Student: The site on this bacterial thioesterase superfamily protein mixes greasy side chains, charged groups and exposed backbone. How does a helical minibinder cover the greasy parts without leaving the polar ones unpaired?

Target sequence: MCYTMFNSLPGMPNRIFLVCNPALKVRQRFNRTGKFIRGALAVDDEHLEWIKNYFKEICQDPNYDNFLGIEMIDIKEGTVAFKLAVSNRHCNIYGTVHGGILASISDIAMGATCLTLGKSIVTIDLNISYIRNSPKGSMLTAVGQLISSGNSIIRTEGKVFDEQQRLLVVSHASYFITGNFLKNDHS

Starting binder, 94 residues: SLSDEEDREILRKFRRKLRELKKSGVPEEEAQKQVMQIRTEFLSDVFENKNMEDLLQNEKALEEHLKSKGITMEEFKEFMSLLQELVQQIMSSN

In silico complex, binder last:
Amino acid sequence: MCYTMFNSLPGMPNRIFLVCNPALKVRQRFNRTGKFIRGALAVDDEHLEWIKNYFKEICQDPNYDNFLGIEMIDIKEGTVAFKLAVSNRHCNIYGTVHGGILASISDIAMGATCLTLGKSIVTIDLNISYIRNSPKGSMLTAVGQLISSGNSIIRTEGKVFDEQQRLLVVSHASYFITGNFLKNDHS
Amino acid sequence: SLSDEEDREILRKFRRKLRELKKSGVPEEEAQKQVMQIRTEFLSDVFENKNMEDLLQNEKALEEHLKSKGITMEEFKEFMSLLQELVQQIMSSN
């Protein structure tokens, strides 16, 4: 599965990228009117609701190729949260959450954070620090948080917690802005 | 000039590598591996011994560095987007 390709590379500036992230699948369909479209309204409640529905359609559909079963539980401009109920398909042979799953949900949360800014993106770099693992049956929360947004680059932080609020993963990602993320272009 | 830079520069090298990969007809799993290797080599050639994360935190510094390699910010974005699209297409072809 594409999520298994994210693991660490030798001390090079490159990282494995999760190409199955739904935030990366948003088509960059943009003309000059789209540049204006919702420049002032790019981040309103309707846009955030549309993002929520987009992830619900993709992440909760068992027929989606990279179905994880994550559910978005909170969304604001610059931050999103997802939950995941850990089952056997998420675990390694030791009965704990596979590192790839932890990385994938963190990456998805960070990518979705970029969409809350009205931007479509491509991943430049993704760094993951594994702090703690969690067993089958755990409820995980993945949180994406904006660090900075410039003209061309968005940087985010991702964190994954268990239900006792213990930190499992801290991650950082950098993205190129490839265009606007518009609900009209997606529908 | 842009013509000389493209003829001798990093982008021309890696666009050619991608064309050869597309022509090769290798199995999906091997193709994905080779795209990721091309990405690794491309970023290594672009950043050399510089800390990529430091440059990514400062867009002005990044743009200046890319220009020193004969690459505009837009060309860098376009190539990174192309790589991402190729991997997504490979994964979708089932």
């Amino acid at each position: 599965m594409c999520y298994t390709m994210f693991n660490s590379l030798p001390g090079m500036p490159n990282r494995i990228f999760l190409v199955c992230n739904p935030a990366l699948k948003v088509r960059q369909r943009f003309n000059r009117t789209g540049k204006f479209i919702r420049g002032a309204l790019a981040v309103d409640d309707e846009h955030l609701e549309w993002i929520k529905n987009y992830f619900k359609e993709i992440c909760q559909d068992p027929n989606y190729d990279n179905f994880l079963g994550i559910e978005m539980i909170d969304i604001k401009e610059g931050t999103v949260a997802f939950k995941l109920a850990v089952s056997n398909r998420h675990c390694n042979i030791y009965g704990t959450v596979h590192g790839g799953i932890l990385a994938s949900i963190s990456d998805i949360a960070m990518g979705a954070t970029c969409l809350t800014l009205g931007k479509s993106i491509v991943t430049i770099d993704l760094n993951i620090s594994y702090i703690r693992n969690s067993p089958k049956g755990s409820m995980l929360t993945a949180v994406g948080q904006l660090i900075s947004s410039g003209n061309s680059i968005i940087r985010t932080e991702g964190k994954v917690f268990d239900e006792q609020q213990r930190l499992l993963v801290v991650s950082h990602a950098s993205y190129f802005i490839t265009g606007n993320f518009l609900k009209n272009d997606h529908s | 000039s842009l013509s000389d830079e493209e003829d001798r520069e990093i982008l021309r090298k890696f666009r050619r590598k991608l064309r050869e990969l597309k022509k090769s007809g290798v199995p999906e799993e091997e193709a994905q591996k080779q795209v990721m290797q091309i990405r690794t080599e491309f970023l290594s050639d672009v950043f050399e011994n510089k800390n990529m994360e430091d440059l990514l935190q400062n867009e002005k510094a990044l743009e200046e560095h890319l220009k020193s390699k004969g690459i505009t910010m837009e060309e860098f974005k376009e190539f990174m987007s192309l790589l991402q699209e190729l991997v997504q297409q490979i994964m979708s072809s089932n």

Tutor: We can follow that through mutants, each compared with the working design, the best one so far. All structures and binding outcomes here are computed, not measured.

Student: The first mutant changes binder Gln57 to Val, Glu59 to Lys and Leu62 to Met. Gln57 rests against target Arg155, Glu59 hydrogen-bonds to the backbone of target Asn151, Ser152 and Ile153, and Leu62 grazes target Ile153 and Phe176.

Tutor: These edits are expected to reduce affinity sharply, and no reliable pose emerges. Lysine cannot accept hydrogen bonds as a carboxylate does, which may matter, though three edits share the blame.

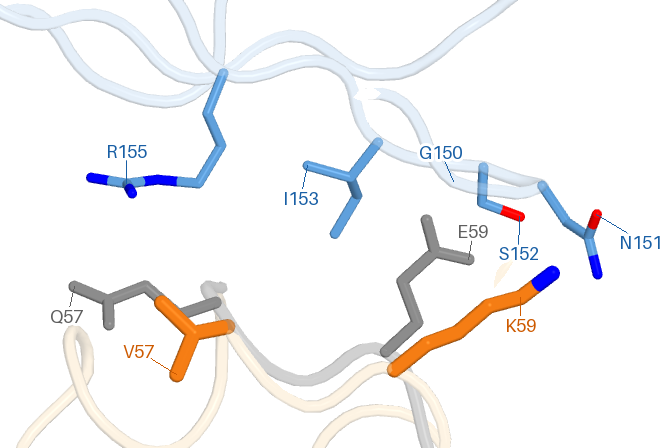
Glu59 to Lys and Gln57 to Val near target Gly150 to Ile153 and Arg155, with old side chains gray, new ones orange and target residues blue. The close-ups each come from a single predicted structure, whose polar contacts are dashed; only those that persist from model to model count as bonds in the text.

Student: What about Met36 to Gln? The methionine packs against target Ile16.

Tutor: That mutant is less likely to bind, by the model, and its placement is uncertain. In this pose, a polar amide may be a poor partner for isoleucine.

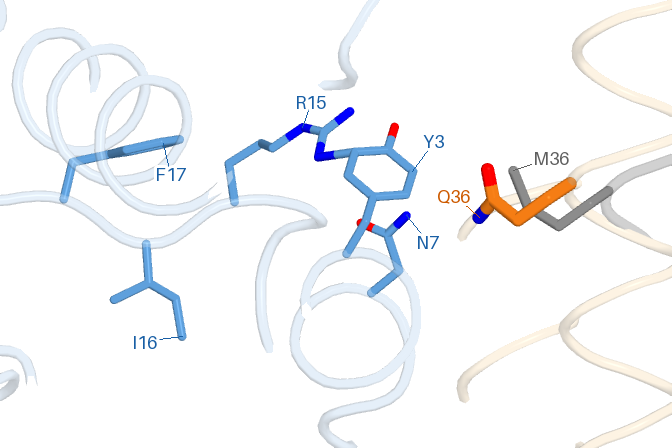
Met36 to Gln near target Arg15, Ile16 and Phe17.

Student: Next are Glu59 to Asp, at that stretch of target backbone, and Met91 to Phe, where methionine brushes target Val19.

Tutor: The pair is predicted to destabilize the complex greatly, leaving no dependable pose. Aspartate keeps the charge but may be too short to reach the backbone. The bulky phenylalanine could also be responsible.

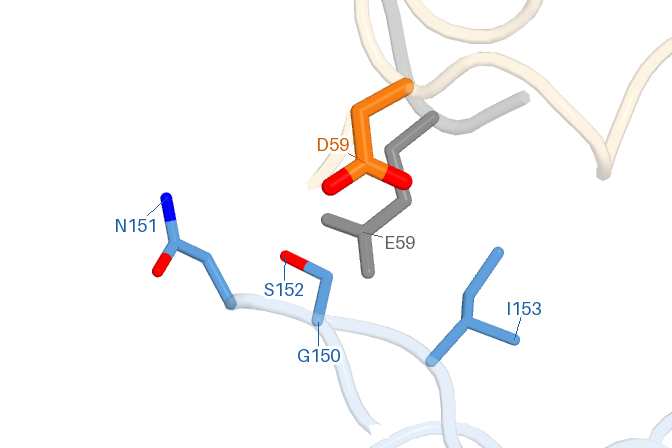
Glu59 to Asp beside target Gly150 to Ile153.

Student: And Gln84 to Arg? Gln84 hydrogen-bonds to the backbone of target Leu24 and Thr123 and lies against target Val122.

Tutor: This edit is expected to hurt badly. The model cannot place the binder with confidence; perhaps a long, charged side chain does not fit where the neutral amide sits.

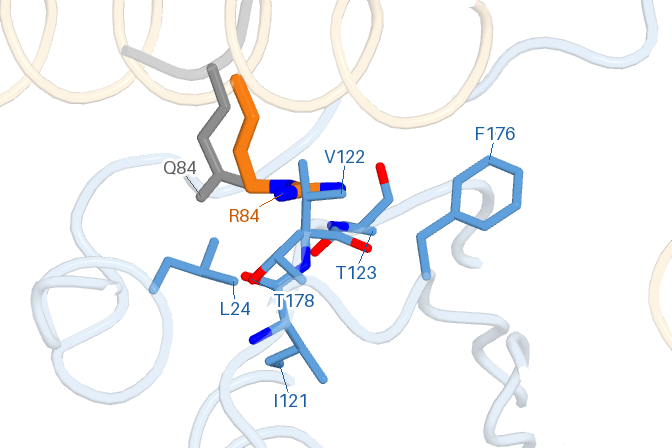
Gln84 to Arg among target Leu24, Val122 and Thr123.

Student: Now take Arg39 to Gln, Asn49 to Gly and Ser81 to Asn. Arg39 packs against target Phe17 and hydrogen-bonds to the backbone of target Ile124. Asn49, in a loop, has no lasting contact, and Ser81 skims target Val122 and Thr178.

Tutor: By the model, binding becomes far less likely, with no trustworthy pose. Losing arginine's reach is a plausible cause, but it is not isolated.

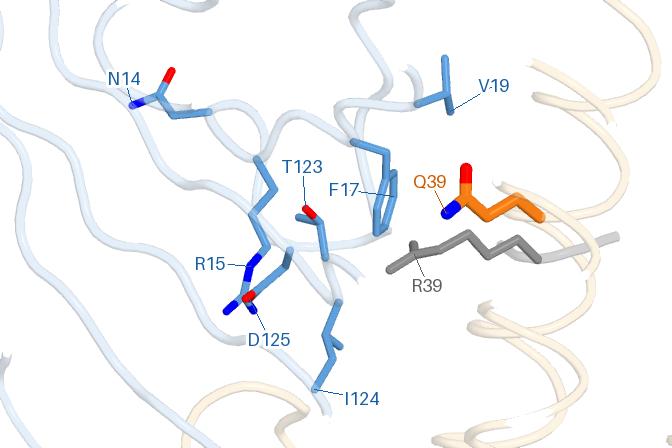
Arg39 to Gln near target Phe17, Ile124 and Asp125.

Student: How about Glu53 to Asn, Glu59 to Ile and Phe76 to Met? Glu53 just reaches target Arg15, Glu59 holds the target backbone, and Phe76 meets target Phe176.

Tutor: A large drop in affinity is expected, and the pose is unresolved. Isoleucine's side chain cannot hydrogen-bond and methionine has no aromatic ring, so either could contribute.

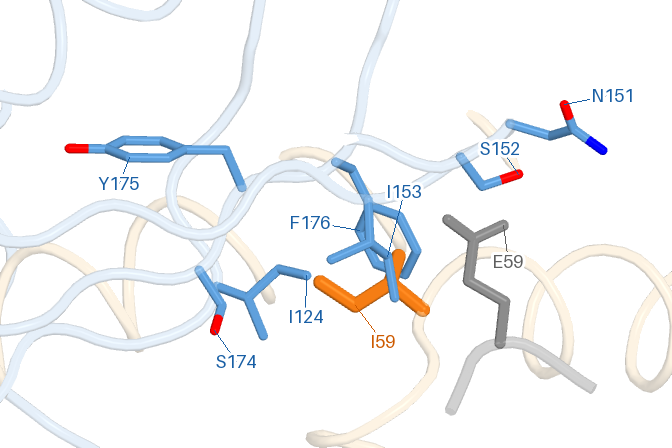
Glu59 to Ile near target Asn151, Ser152 and Ile153.

Student: What does Met80 to Phe do? Met80 sits against target Val122.

Tutor: It is predicted to stabilize the complex greatly, and this mutant becomes the working design. Phe80 touches target Val122, Ile124 and Phe176, so the broad ring probably fills this hydrophobic patch better. The pose shifts: binder Arg39 gains a salt bridge to target Asp125, while binder Gln84 loses its bond to target Thr123.

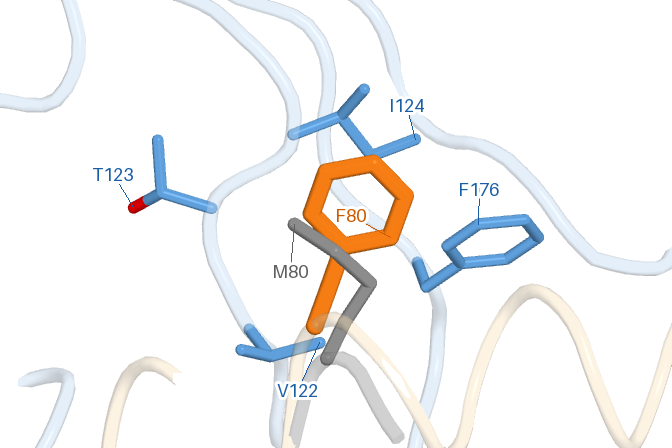
Met80 to Phe against target Val122, Ile124 and Phe176.

Student: Then come Ile10 to Phe, Arg39 to Gln and Val87 to Ile. Ile10 has no regular target contact, Arg39 engages target Ile124 and Asp125, and Val87 now leans on target Tyr3.

Tutor: This combination is expected to hurt severely, and it yields no credible pose. Glutamine cannot form the salt bridge, which again casts suspicion on position 39 without clearing the other edits.

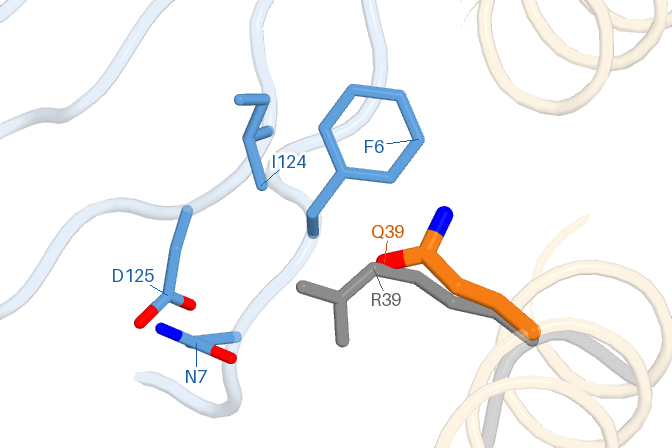
Arg39 to Gln beside target Ile124 and Asp125.

Student: Suppose we change Met73 to His and Lys77 to Leu. Both old residues pack against target Phe176, and Lys77 hydrogen-bonds to the backbone of target Ile177.

Tutor: The mutant is much less likely to bind, by the model, which finds no firm placement. Histidine may cover the ring less well, and leucine lacks lysine's hydrogen-bonding tip.

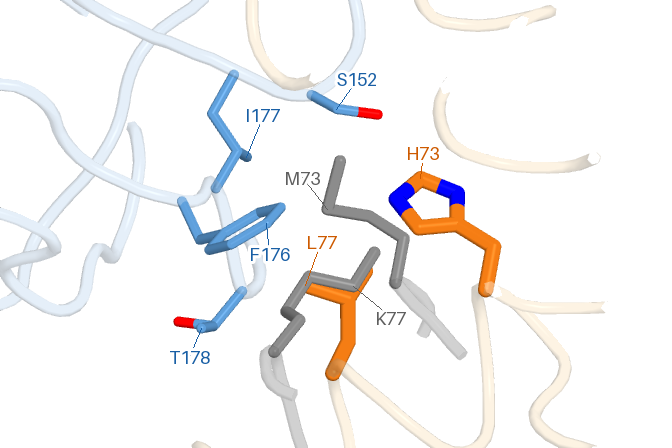
Lys77 to Leu and Met73 to His around target Phe176 and Ile177.

Student: What about Val87 to Ala, trimming the side chain that meets target Tyr3?

Tutor: The edit is predicted to destabilize the complex substantially. Ala87 keeps no steady contact and the binder shifts. Binder Met73 and Phe80 pick up target Ser152 and Thr123, respectively, but the salt bridge from binder Arg39 disappears. Valine may be bracing this particular pose.

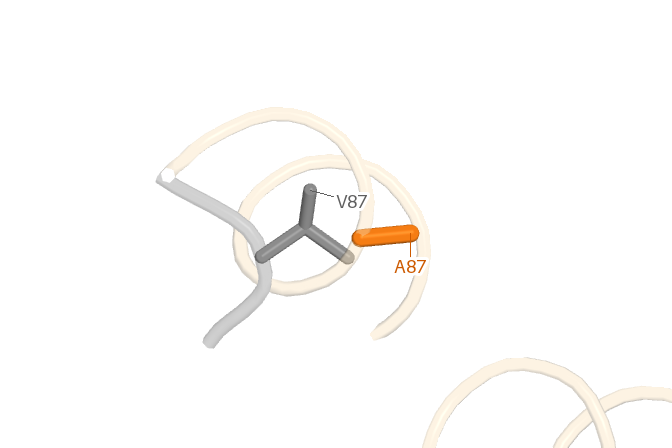
Val87 to Ala, with no target residue close enough to be drawn.

Student: Next are Asn49 to Gly, Met52 to Lys and Glu53 to Asp. Asn49 is still free of the target, and Met52 lies against target Asp125. Glu53 hydrogen-bonds to target Asn127 but sits near the like charge of Asp125.

Tutor: Together they are expected to enhance affinity, and all three enter the working design. Lys52 forms a salt bridge with target Asp125, Asp53 lightly touches target Arg155, and Gly49 stays out of contact. Better charge pairing is a reasonable explanation, though no edit is tested alone.

The pose also moves. Binder Leu62 gains target Ile153 and binder Phe76 gains target Ile124, while binder Met36, Lys77 and Phe80 lose their links to target Met5, Ile177 and Phe176, respectively.

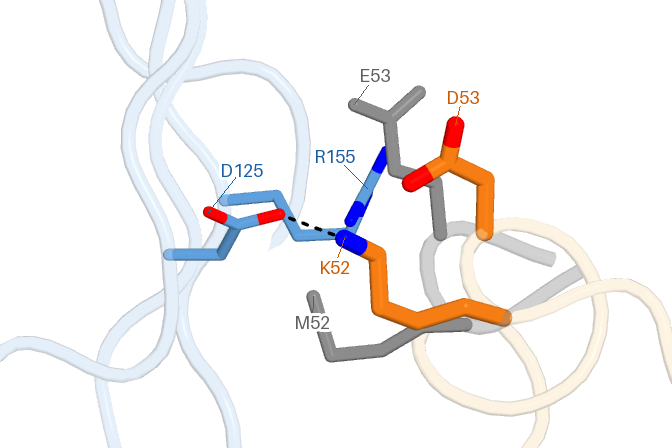
Glu53 to Asp and Met52 to Lys near target Asp125 and Arg155.

Student: And Gln32 to Met with Met73 to Leu? Gln32 rests on target Thr4, and Met73 on target Phe176.

Tutor: Those edits are expected to reduce affinity. Met32 only grazes target Phe17, while Leu73 still covers Phe176. In a shifted pose, binder Lys77 and Phe80 regain their lost contacts, but binder Arg39 and Phe76 give up theirs with target Ile124, and binder Leu62 leaves target Ile153. The losses seem to outweigh the gains.

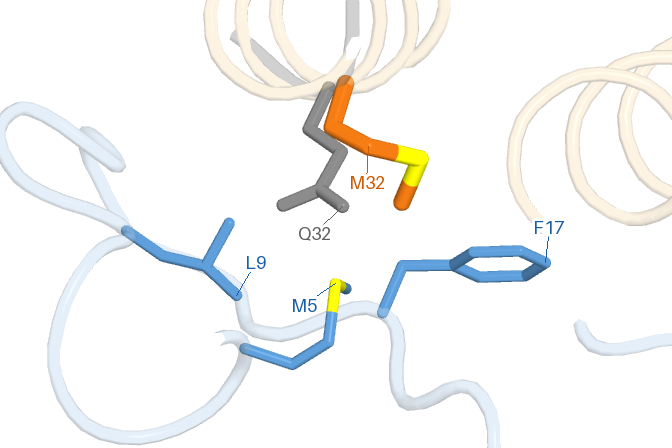
Gln32 to Met near target Met5, Leu9 and Phe17.

Student: What happens with Val87 to Ala in the current working design, where the valine has no steady contact?

Tutor: Predicted affinity is essentially unchanged, and the working design keeps valine. Ala87 brushes target Tyr3, and binder Leu62 loses target Ile153. Valine apparently matters when the pose presses it against the target.

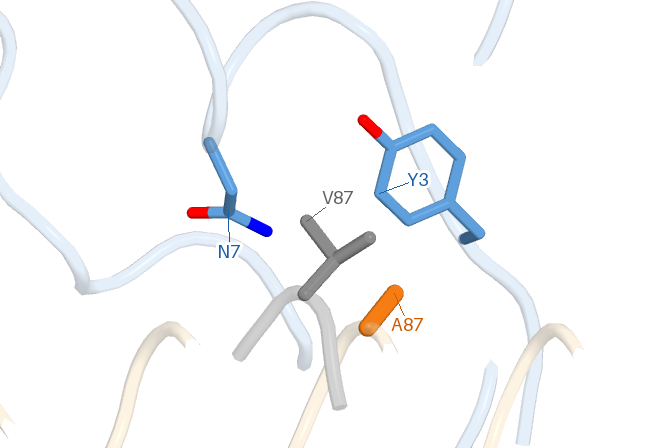
Val87 to Ala near target Tyr3 and Asn7.

Student: Now consider Met36 to Gln with Ser92 to Ala. Met36 currently packs against target Tyr3 and Thr4, and Ser92 has no stable partner.

Tutor: This pair is expected to help, and both edits carry forward. Gln36 lies against target Met5, while Ala92 makes no steady contact. Position 36 faces different neighbors than when glutamine was predicted to hurt, and alanine may favor the helix. The contacts alone do not explain the gain.

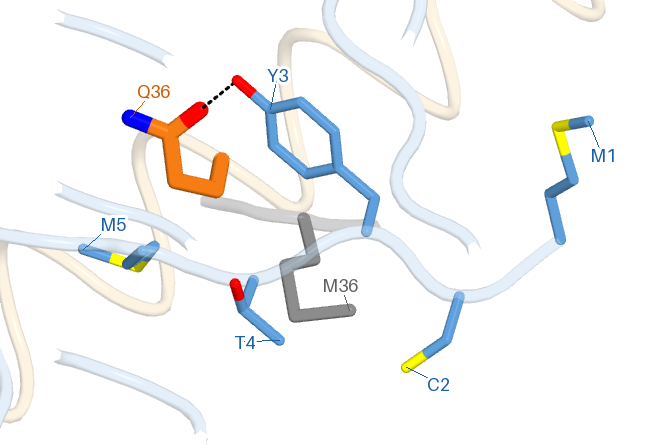
Met36 to Gln beside target Tyr3, Thr4 and Met5.

Student: What about Asp53 to Glu and Glu59 to Pro? Asp53 now forms a salt bridge with target Arg155, close to target Asp125, and Glu59 still holds the backbone of target Asn151 to Ile153.

Tutor: By the model, this mutant is far less likely to bind. Glu53 keeps the salt bridge, but Pro59 loses the hold on the backbone, making it the likelier culprit. As the binder shifts, its Phe76 leaves target Ile124, although its Lys77 and Phe80 recover target Ile177 and Phe176.

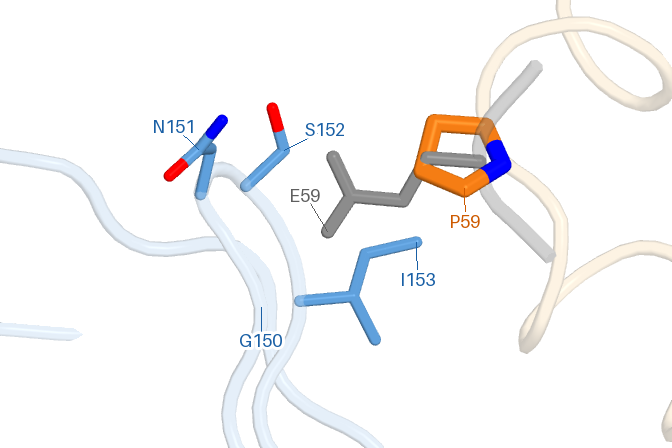
Glu59 to Pro beside target Gly150 to Ile153.

Student: Which design comes out best?

Tutor: The one carrying Met36 to Gln, Asn49 to Gly, Met52 to Lys, Glu53 to Asp, Met80 to Phe and Ser92 to Ala. It is far more likely to bind than the start, by the model, and its interface is confidently predicted.

Final sequence: SLSDEEDREILRKFRRKLRELKKSGVPEEEAQKQVQQIRTEFLSDVFEGKNKDDLLQNEKALEEHLKSKGITMEEFKEFFSLLQELVQQIMASN

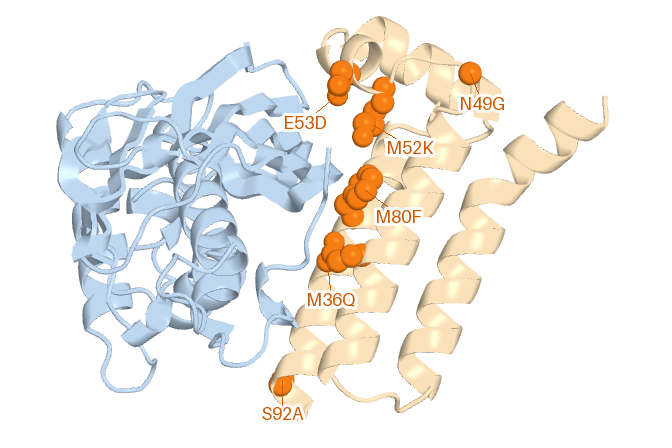
The final complex, with the target pale blue, the binder pale orange and side chains that differ from the start as orange spheres.

Student: So what does this target want from a binder?

Tutor: The predictions favor hydrophobic cover for target Val122, Ile124 and Phe176, supplied by binder Met73, Phe76 and Phe80. The ring at position 80 has the clearest support, since it was introduced alone.

Around that patch, they favor polar partners: binder Glu59 for the backbone of target Asn151 to Ile153, binder Arg39 for that of target Thr123 and Ile124, binder Lys52 for target Asp125, and binder Asp53 for target Arg155.

They disfavor arginine in place of binder Gln84. They also argue against replacing binder Glu59 or Arg39, or swapping binder Met73 and Lys77 for histidine and leucine, though that evidence comes from combined edits. At binder positions 36 and 87, the preferred side chain appears to depend on the pose.